# Substitutions in a nanobody against a hemerythrin-like protein

The starting design is a 119-residue nanobody (VHH) modelled against a mostly helical surface of a hemerythrin-like domain-containing protein from a Rhodocyclaceae bacterium.

Target sequence: MSASSTPTDRDALRRGIANLDDQHAQIASLAREAEYLARAGYTPALHRLLNELSLRLKEHFDDEEALLEALDYEQLAHHSEAHLALIENLAELLMGVTRGAAAALDVQRFISSQLTAHFLSGDAAVDSFFQRVLHHT

Starting design: QVKLQESGGGLVQPGESLTLSCAVSVRFFKRINLGWYRQAPGKQREMVASISSDGTTDYLDSVKGRFTVSRDNTKNTVKLQMNSLKPEDTAIYYCNANLNVVGVNLDYWGQGTQVTVSS

In silico complex, binder last:
């Protein structure tokens, strides 16, 4: 008996990938609202939204990495390092905002430069991998 | 790649004890539900003991009070302490790990370790 198992059928995997995409949409919505609120400067509403964003990112990254591990994605270690860096940078930003040391511009730069870049380039490879797995499943 | 490796099986006399151990190589060990199953020749595999990610345990009625399952989230191991062993406990024992991720059921099995209780 093998020490590992294959993922479930194609339909279950397709739904799982769709659920990851739903998490992306939720994160994108939170990010857009955070950019908007940041234009007005530091507020408690911005702080709450950034905390929610942090929570949703961690949940999403954990789910994505668990699925990628199950599917034997070869670049998982590198991808996981990118996820950790984003989470750490957001945590540092939150500390700065809480202390009044970080400007609203820092929030906008994190979202536009770091978070968006990850989803555009880092996740393209993951999306291609998922499509290859679905095609062969 | 997720791997499960059992150890600790062997041949013992009735009333003796064994400890089975399973090393689980997975990034998200704390999220995983773990279990021990056994299969005797000519019989279906049956759940013996389980321990969920929150530490909740469950046992096959015939082993309650004799077997104890535990997990070590630091060493990524699950163990089965088997006391007062009986000949009917003779079987191949399998480690199992289970996690549901976004609706995808991830289910992993070890290769098994033989436990033989002589009569």

Residues are numbered sequentially along each chain, not by an antibody scheme. In the binder's CDR1, Arg27 lies against target Glu69 and Leu76, Phe28 covers target Asp62, Glu65 and Ala66, and Arg31 forms a salt bridge with target Asp63. In CDR3, Val101, Val102, Val104 and Leu106 meet a patch that includes target Leu20, Ala66, Leu67 and Ala70. Binder Asp107, Tyr108 and Gln111 reach the target's N-terminus.

All structures and outcomes here come from computed predictions of the interface, and none has been tested by experiment. Each mutant is built from and compared with the current lead, initially the starting design.

## F28I and L99I

The mutant carrying F28I in CDR1 and L99I in CDR3 scores below the starting design. Binder Phe28 rests on target Asp62, Glu65 and Ala66, while Leu99 only grazes that alanine. Isoleucine remains hydrophobic but branches close to the backbone, which may fit one of these sites less well. The mutant cannot be placed reliably, so its contacts are unknown, and neither substitution is kept.

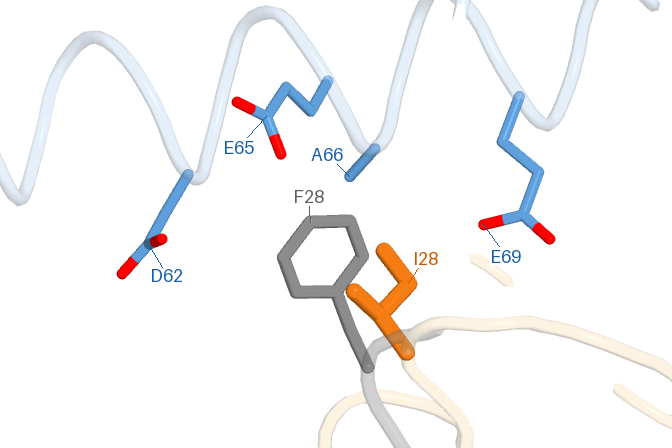
F28I beside target Asp62, Glu65, Ala66 and Glu69, with the old side chain in gray, the new one in orange and target residues in blue. Dashes in these pictures mark polar contacts in a single prediction; the description keeps to bonds found in a majority of the models.

## N105D and L106R

Together, the CDR3 substitutions N105D and L106R are predicted to be harmful. In the current lead, Asn105 brushes target Thr8 and Leu106 sits against target Ala70. The mutant's binding geometry is uncertain, but a charged arginine is plausibly a poorer partner than leucine for alanine's methyl group. The starting design stays.

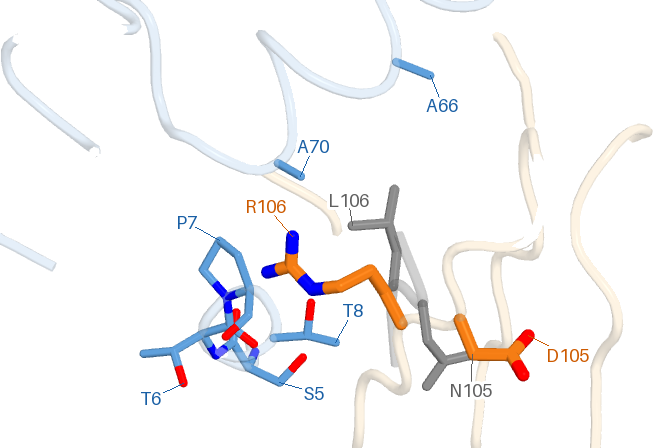
L106R and N105D laid onto the current lead's pose, near target Ser5 to Thr8, Ala66 and Ala70.

## F28L and V102L

With F28L and V102L, predicted affinity rises. Binder Leu28 keeps target Asp62 and Ala66 but gives up target Glu65, which now forms a salt bridge with binder Arg27. Binder Leu102 retains the backbone hydrogen bond to target Asn19 and the contacts with target Leu20 and Asp63, while trading target Gly16 for Gln23. A smaller residue at 28 may make room for the neighbouring arginine, though either substitution could supply the gain. Both are carried forward.

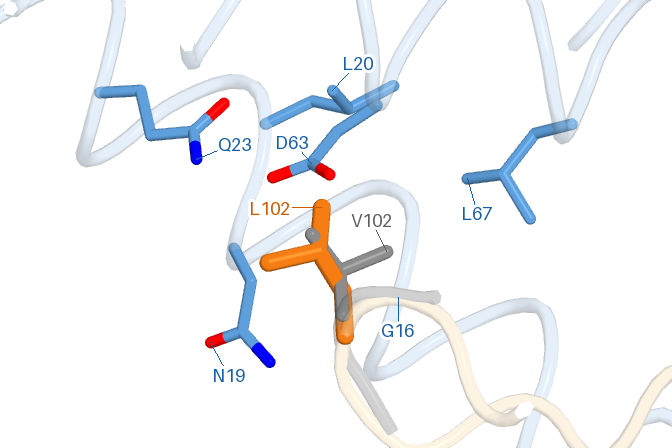
V102L among target Gly16, Asn19, Leu20, Gln23, Asp63 and Leu67.

## L102Q and L106Y

Combining L102Q and L106Y in CDR3 gives a mutant that is far inferior by the score, and it is dropped. Binder Leu102 nestles between target helices, next to their Leu20 and Asp63, and Leu106 covers target Ala70. No dependable model of the new contacts emerges. Burying a polar amide at 102 or accommodating a ring at 106 could each be costly.

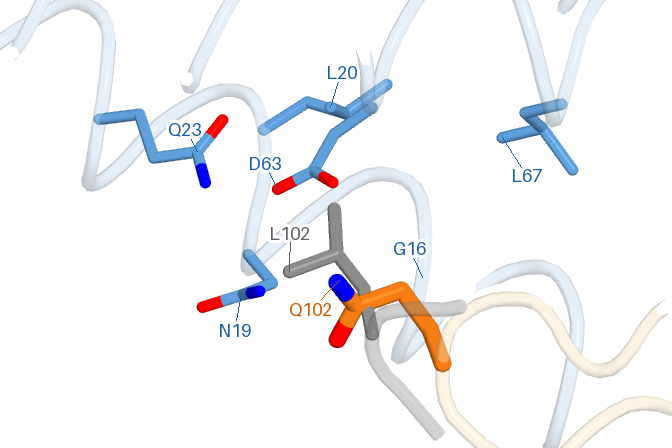
L102Q with target Asn19, Leu20, Gln23 and Asp63.

## R31M and Y108F

Predicted affinity falls sharply with R31M and Y108F, leaving the current lead in place. Methionine cannot reproduce the salt bridge from binder Arg31 to target Asp63. Phenylalanine lacks the hydroxyl of Tyr108, which lies in CDR3 against target Ser4 and Ser5. Losing the charge seems the likelier cause, but the mutant's placement is too uncertain to show this.

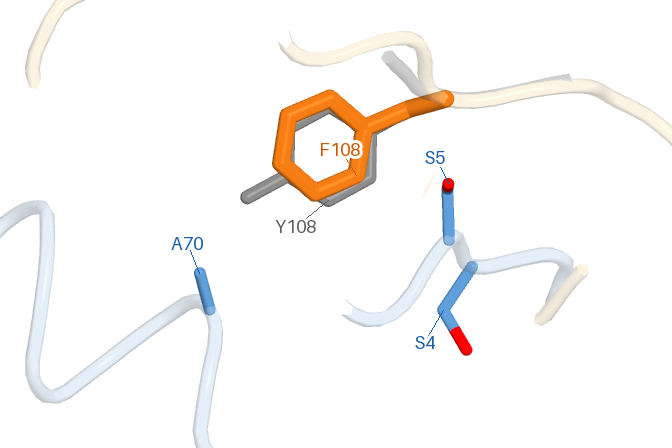
Y108F overlaid on the current lead's pose, with target Ser4, Ser5 and Ala70.

## R31L and L106D

The R31L and L106D mutant scores far below the current lead and is discarded. It removes the binder's positive charge beside target Asp63 and puts a carboxylate where leucine met target Ala70. Its contacts cannot be assigned with confidence, although both changes make the binder more negative, which should suit this acidic helix poorly.

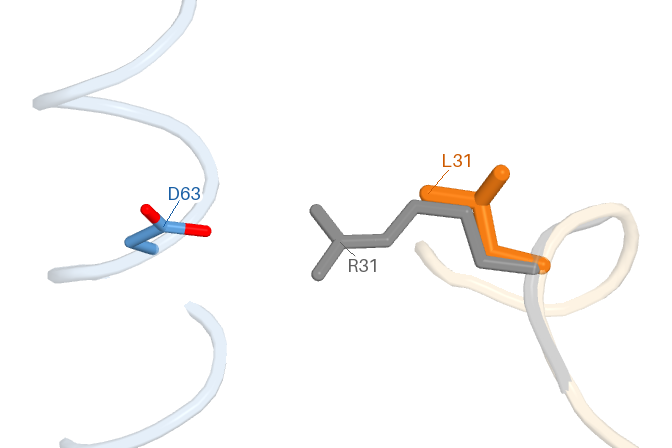
R31L laid onto the current lead's pose, opposite target Asp63.

## R31Y and D107Y

Introducing two tyrosines, R31Y and D107Y, is predicted to be very harmful. Binder Arg31 pairs with target Asp63, whereas Asp107 hydrogen-bonds to target Ser5 through backbone. A neutral ring cannot replace the ion pair, and added bulk at 107 may also disturb CDR3. Without a trustworthy model of the complex, both explanations are tentative. Neither tyrosine is kept.

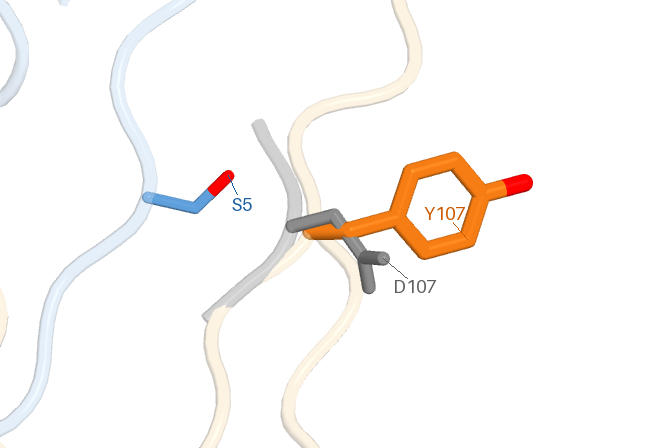
D107Y superimposed on the current lead's pose, beside target Ser5.

## G103P and D107N

G103P with D107N, both in CDR3, is much inferior by the score and is set aside. Binder Gly103 makes only glancing contact with target Ala12, and Asp107 has its backbone hydrogen bond to target Ser5. The mutant has no well-defined position on the target. Proline may forbid a loop shape that glycine allows, but the effect of D107N is not separated from it.

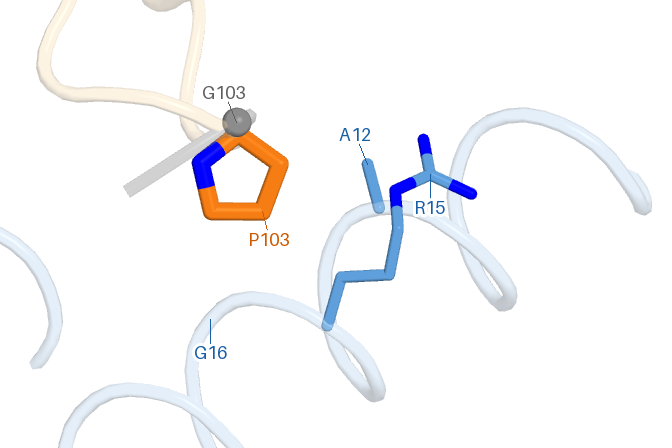
G103P near target Ala12, Arg15 and Gly16.

## R27I and V101N

When R27I and V101N are combined, predicted affinity falls steeply. Binder Arg27 forms a salt bridge with target Glu65, hydrogen-bonds to target Glu69 and Ser80, and leans on target Leu76. Binder Val101 lies against target Asp63 and Leu67. The new arrangement is unresolved, but isoleucine lacks arginine's polar tip, and asparagine probably suits the target leucine less well than valine does. The current lead is unchanged.

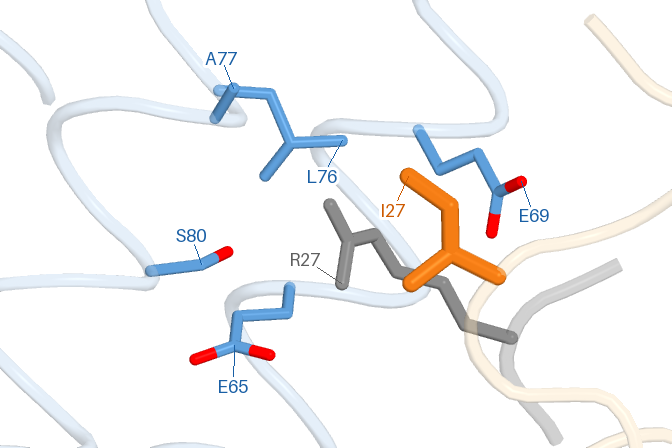
R27I with target Glu65, Glu69, Leu76, Ala77 and Ser80.

## G103D and D107Q

The mutant with G103D and D107Q scores below the current lead and is not retained. Binder Asp103 skims target Asn19, whereas glycine skimmed target Ala12. Binder Gln107 stays loosely near target Ser4 to Thr6 without the backbone hydrogen bond, and framework Lys3 loses contact with target Ser2. A looser hold on the N-terminus or reduced loop flexibility may account for the decline.

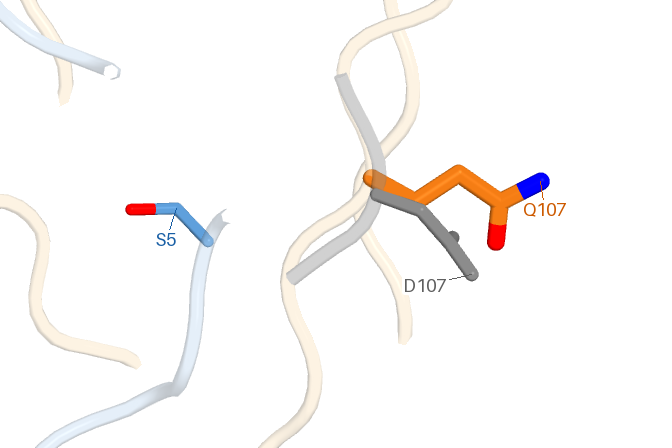
D107Q next to target Ser5.

## R27L and L28I

The adjacent CDR1 substitutions R27L and L28I are predicted to be harmful, and neither is adopted. Binder Leu27 preserves the backbone hydrogen bond to target Glu69 and the contact with target Leu76, but loses the polar links to target Glu65 and Ser80. Binder Ile28 meets the same residues as leucine did. New contacts, including a salt bridge from binder Arg31 to target Asp62, apparently do not compensate, which suggests that the charged tip at 27 contributes.

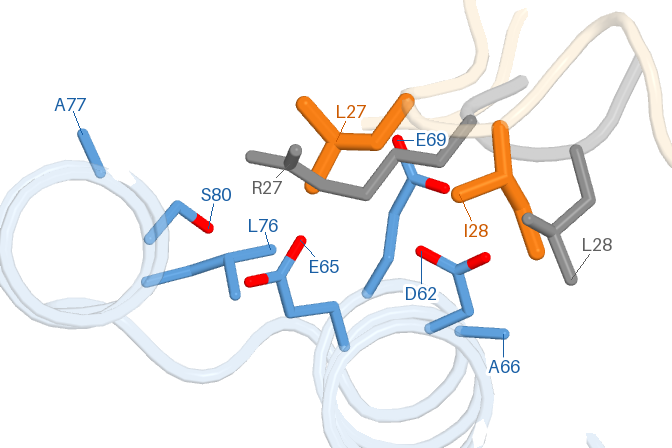
R27L and L28I against target Asp62, Glu65, Ala66, Glu69, Leu76 and Ser80.

## V26A and I32Y

V26A and I32Y in CDR1 yield a mutant that is superior by the score and becomes the current lead. Binder Ala26, like the valine before it, only grazes target Glu69, and Tyr32 now brushes the same residue, whereas isoleucine had no consistent partner. Binder Leu106 gains contact with target Ala66, while binder Lys3, Arg27 and Tyr108 each lose some packing. These contacts do not clearly explain the improvement.

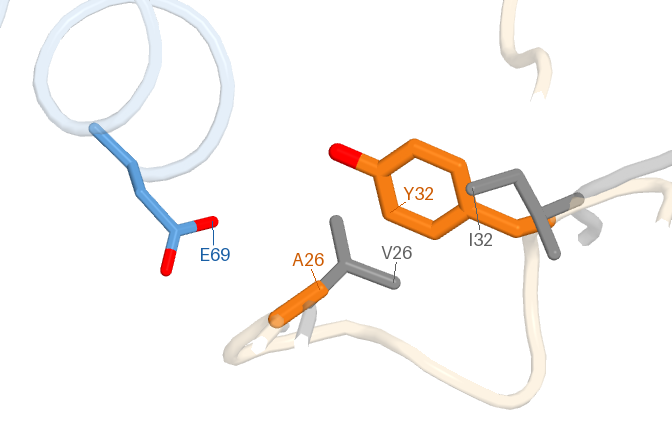
V26A and I32Y with target Glu69.

## D107L and Y108K

After D107L and Y108K, predicted affinity falls a long way. In the current lead, Asp107 lightly touches target Ser5 and Tyr108 rests against it. Neither replacement keeps a stable contact with the target. The penalty is large for so modest a loss, so an effect on the shape of CDR3 is also possible. The pair is rejected.

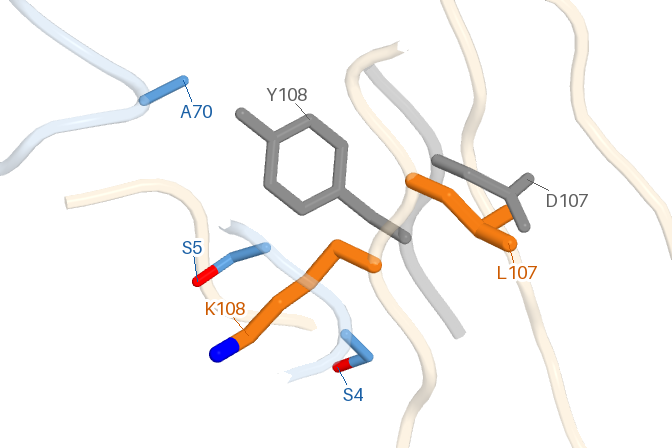
Y108K and D107L near target Ser4, Ser5 and Ala70.

## R27G and V104T

Pairing R27G with V104T is predicted to be strongly harmful, so the current lead stands. Binder Gly27 holds the backbone hydrogen bond to target Glu69, but has no side chain to reach target Leu76 or Ser80. Binder Thr104 still meets target Leu67 and adds a hydrogen bond to the backbone of target Ala12. The visible losses are at 27, though burying a hydroxyl at 104 may have its own cost.

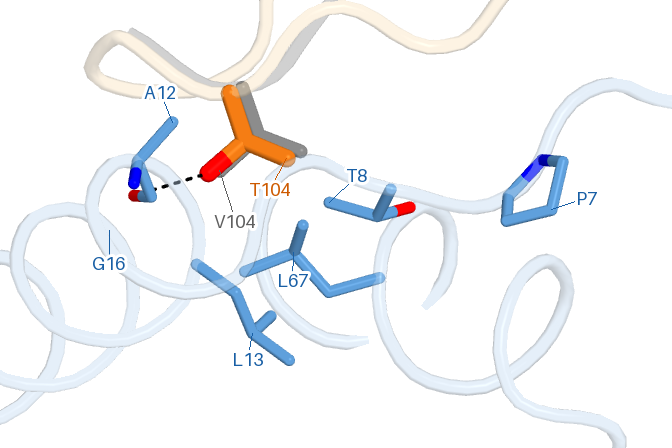
V104T among target Ala12, Leu13, Gly16 and Leu67.

## L102V and L106F

The L102V and L106F mutant scores far below the current lead and is dropped. Binder Val102 shifts from target Gln23 back to Gly16 and here lacks the backbone hydrogen bond to target Asn19. Binder Phe106 spreads across target Pro7, Leu67, Ala70 and Leu71. Elsewhere, binder Tyr32 gains a hydrogen bond to target Glu69, and Leu28 leaves target Asp62. The larger ring may unseat the rest of the interface despite touching more of the target.

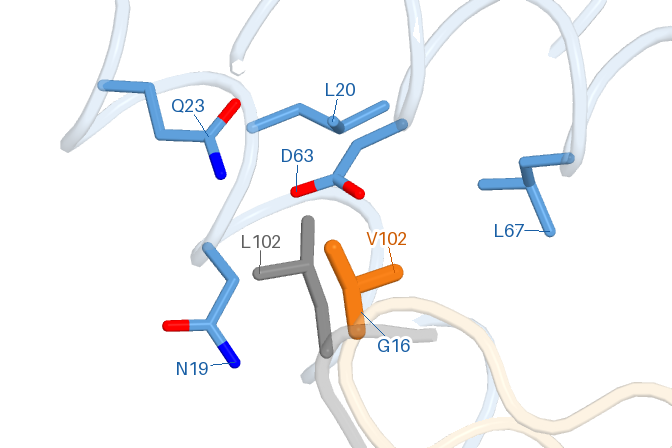
L102V with target Gly16, Asn19, Leu20, Gln23, Asp63 and Leu67.

## K30H and R31K

K30H and R31K in CDR1 are jointly predicted to be helpful, and both pass into the current lead. Binder position 30 makes no lasting target contact as either lysine or histidine. Whereas Arg31 paired with target Asp63, Lys31 lies against target Asp62 and forms its salt bridge there. Lysine keeps the charge that methionine, leucine and tyrosine lacked, which fits a preference for a cation at 31, although His30 may contribute indirectly.

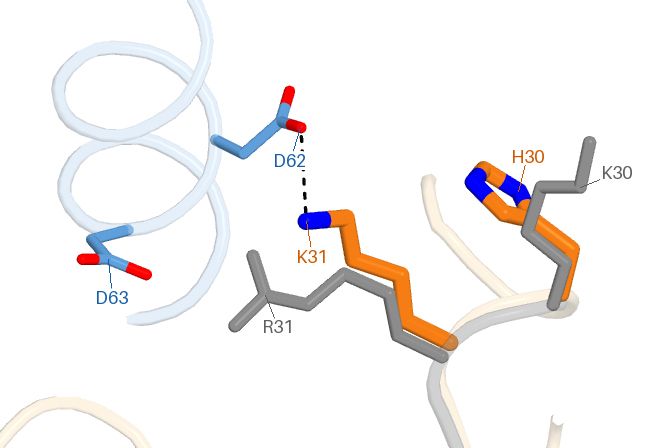
R31K and K30H with target Asp62 and Asp63.

## A26V and L102V

The reversions A26V and L102V are predicted to be harmless, scoring about level with the current lead, which is retained. Binder Val26 remains marginally in touch with target Glu69. Binder Val102 again exchanges target Gln23 for Gly16, but keeps the backbone hydrogen bond to target Asn19, while Val101 loses target Leu67. Unless the reversions offset each other, valine is tolerated at both sites. That points to L106F as the likelier source of harm when it accompanied L102V.

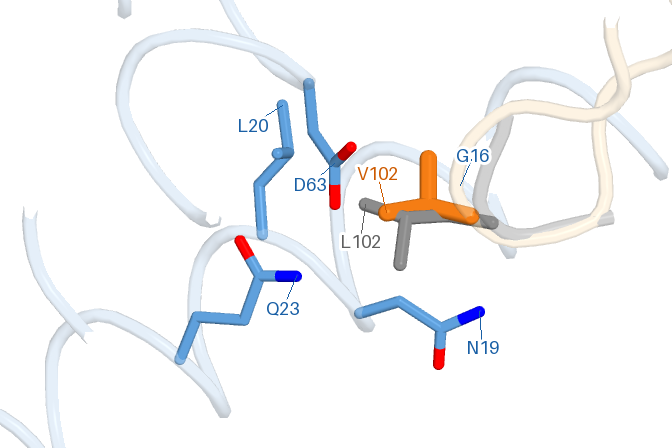
L102V beside target Gly16, Asn19, Leu20, Gln23 and Asp63.

## The design with V26A, F28L, K30H, R31K, I32Y and V102L

The best design overall carries these six substitutions. It scores far above the starting design, and its interface is predicted with confidence.

Final design: QVKLQESGGGLVQPGESLTLSCAVSARLFHKYNLGWYRQAPGKQREMVASISSDGTTDYLDSVKGRFTVSRDNTKNTVKLQMNSLKPEDTAIYYCNANLNVLGVNLDYWGQGTQVTVSS

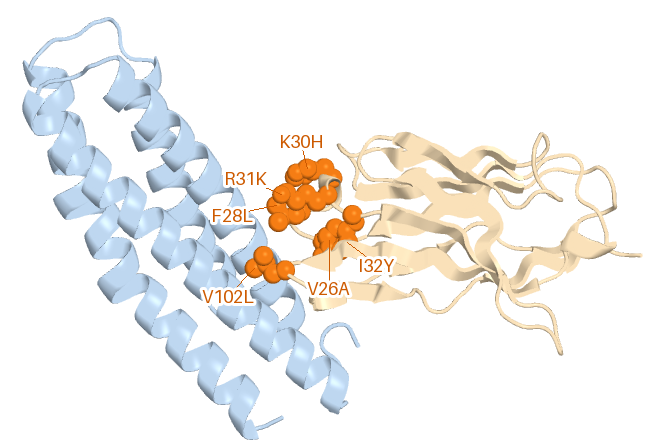
The whole final complex, with the target in pale blue, the binder in pale orange and side chains that differ from the start as orange spheres.

## What the target wants from a binder

The predictions favor positive charge in CDR1, facing the target's acidic helix. Binder position 31 suits lysine or arginine, paired with target Asp62 or Asp63. Position 27 suits arginine, which is long enough to lie along target Glu69 and Leu76 and hydrogen-bond to target Ser80. Between them, binder Leu28 rests on target Asp62.

In CDR3, the predictions favor aliphatic side chains of moderate size: valines at 101 and 104 against target Leu67, leucine or valine at 102 beside target Leu20 with the backbone hydrogen bond to target Asn19 intact, and leucine at 106 over target Ala66 and Ala70. They also favor keeping binder Gly103, Asp107 and Tyr108.

Predicted affinity falls in mutants that neutralize binder position 27 or 31, make 101, 102 or 104 polar, or put a charged or aromatic residue at 106. Because every mutant changes two residues, each preference is an inference, best supported where it recurs, as at 27, 31 and 106.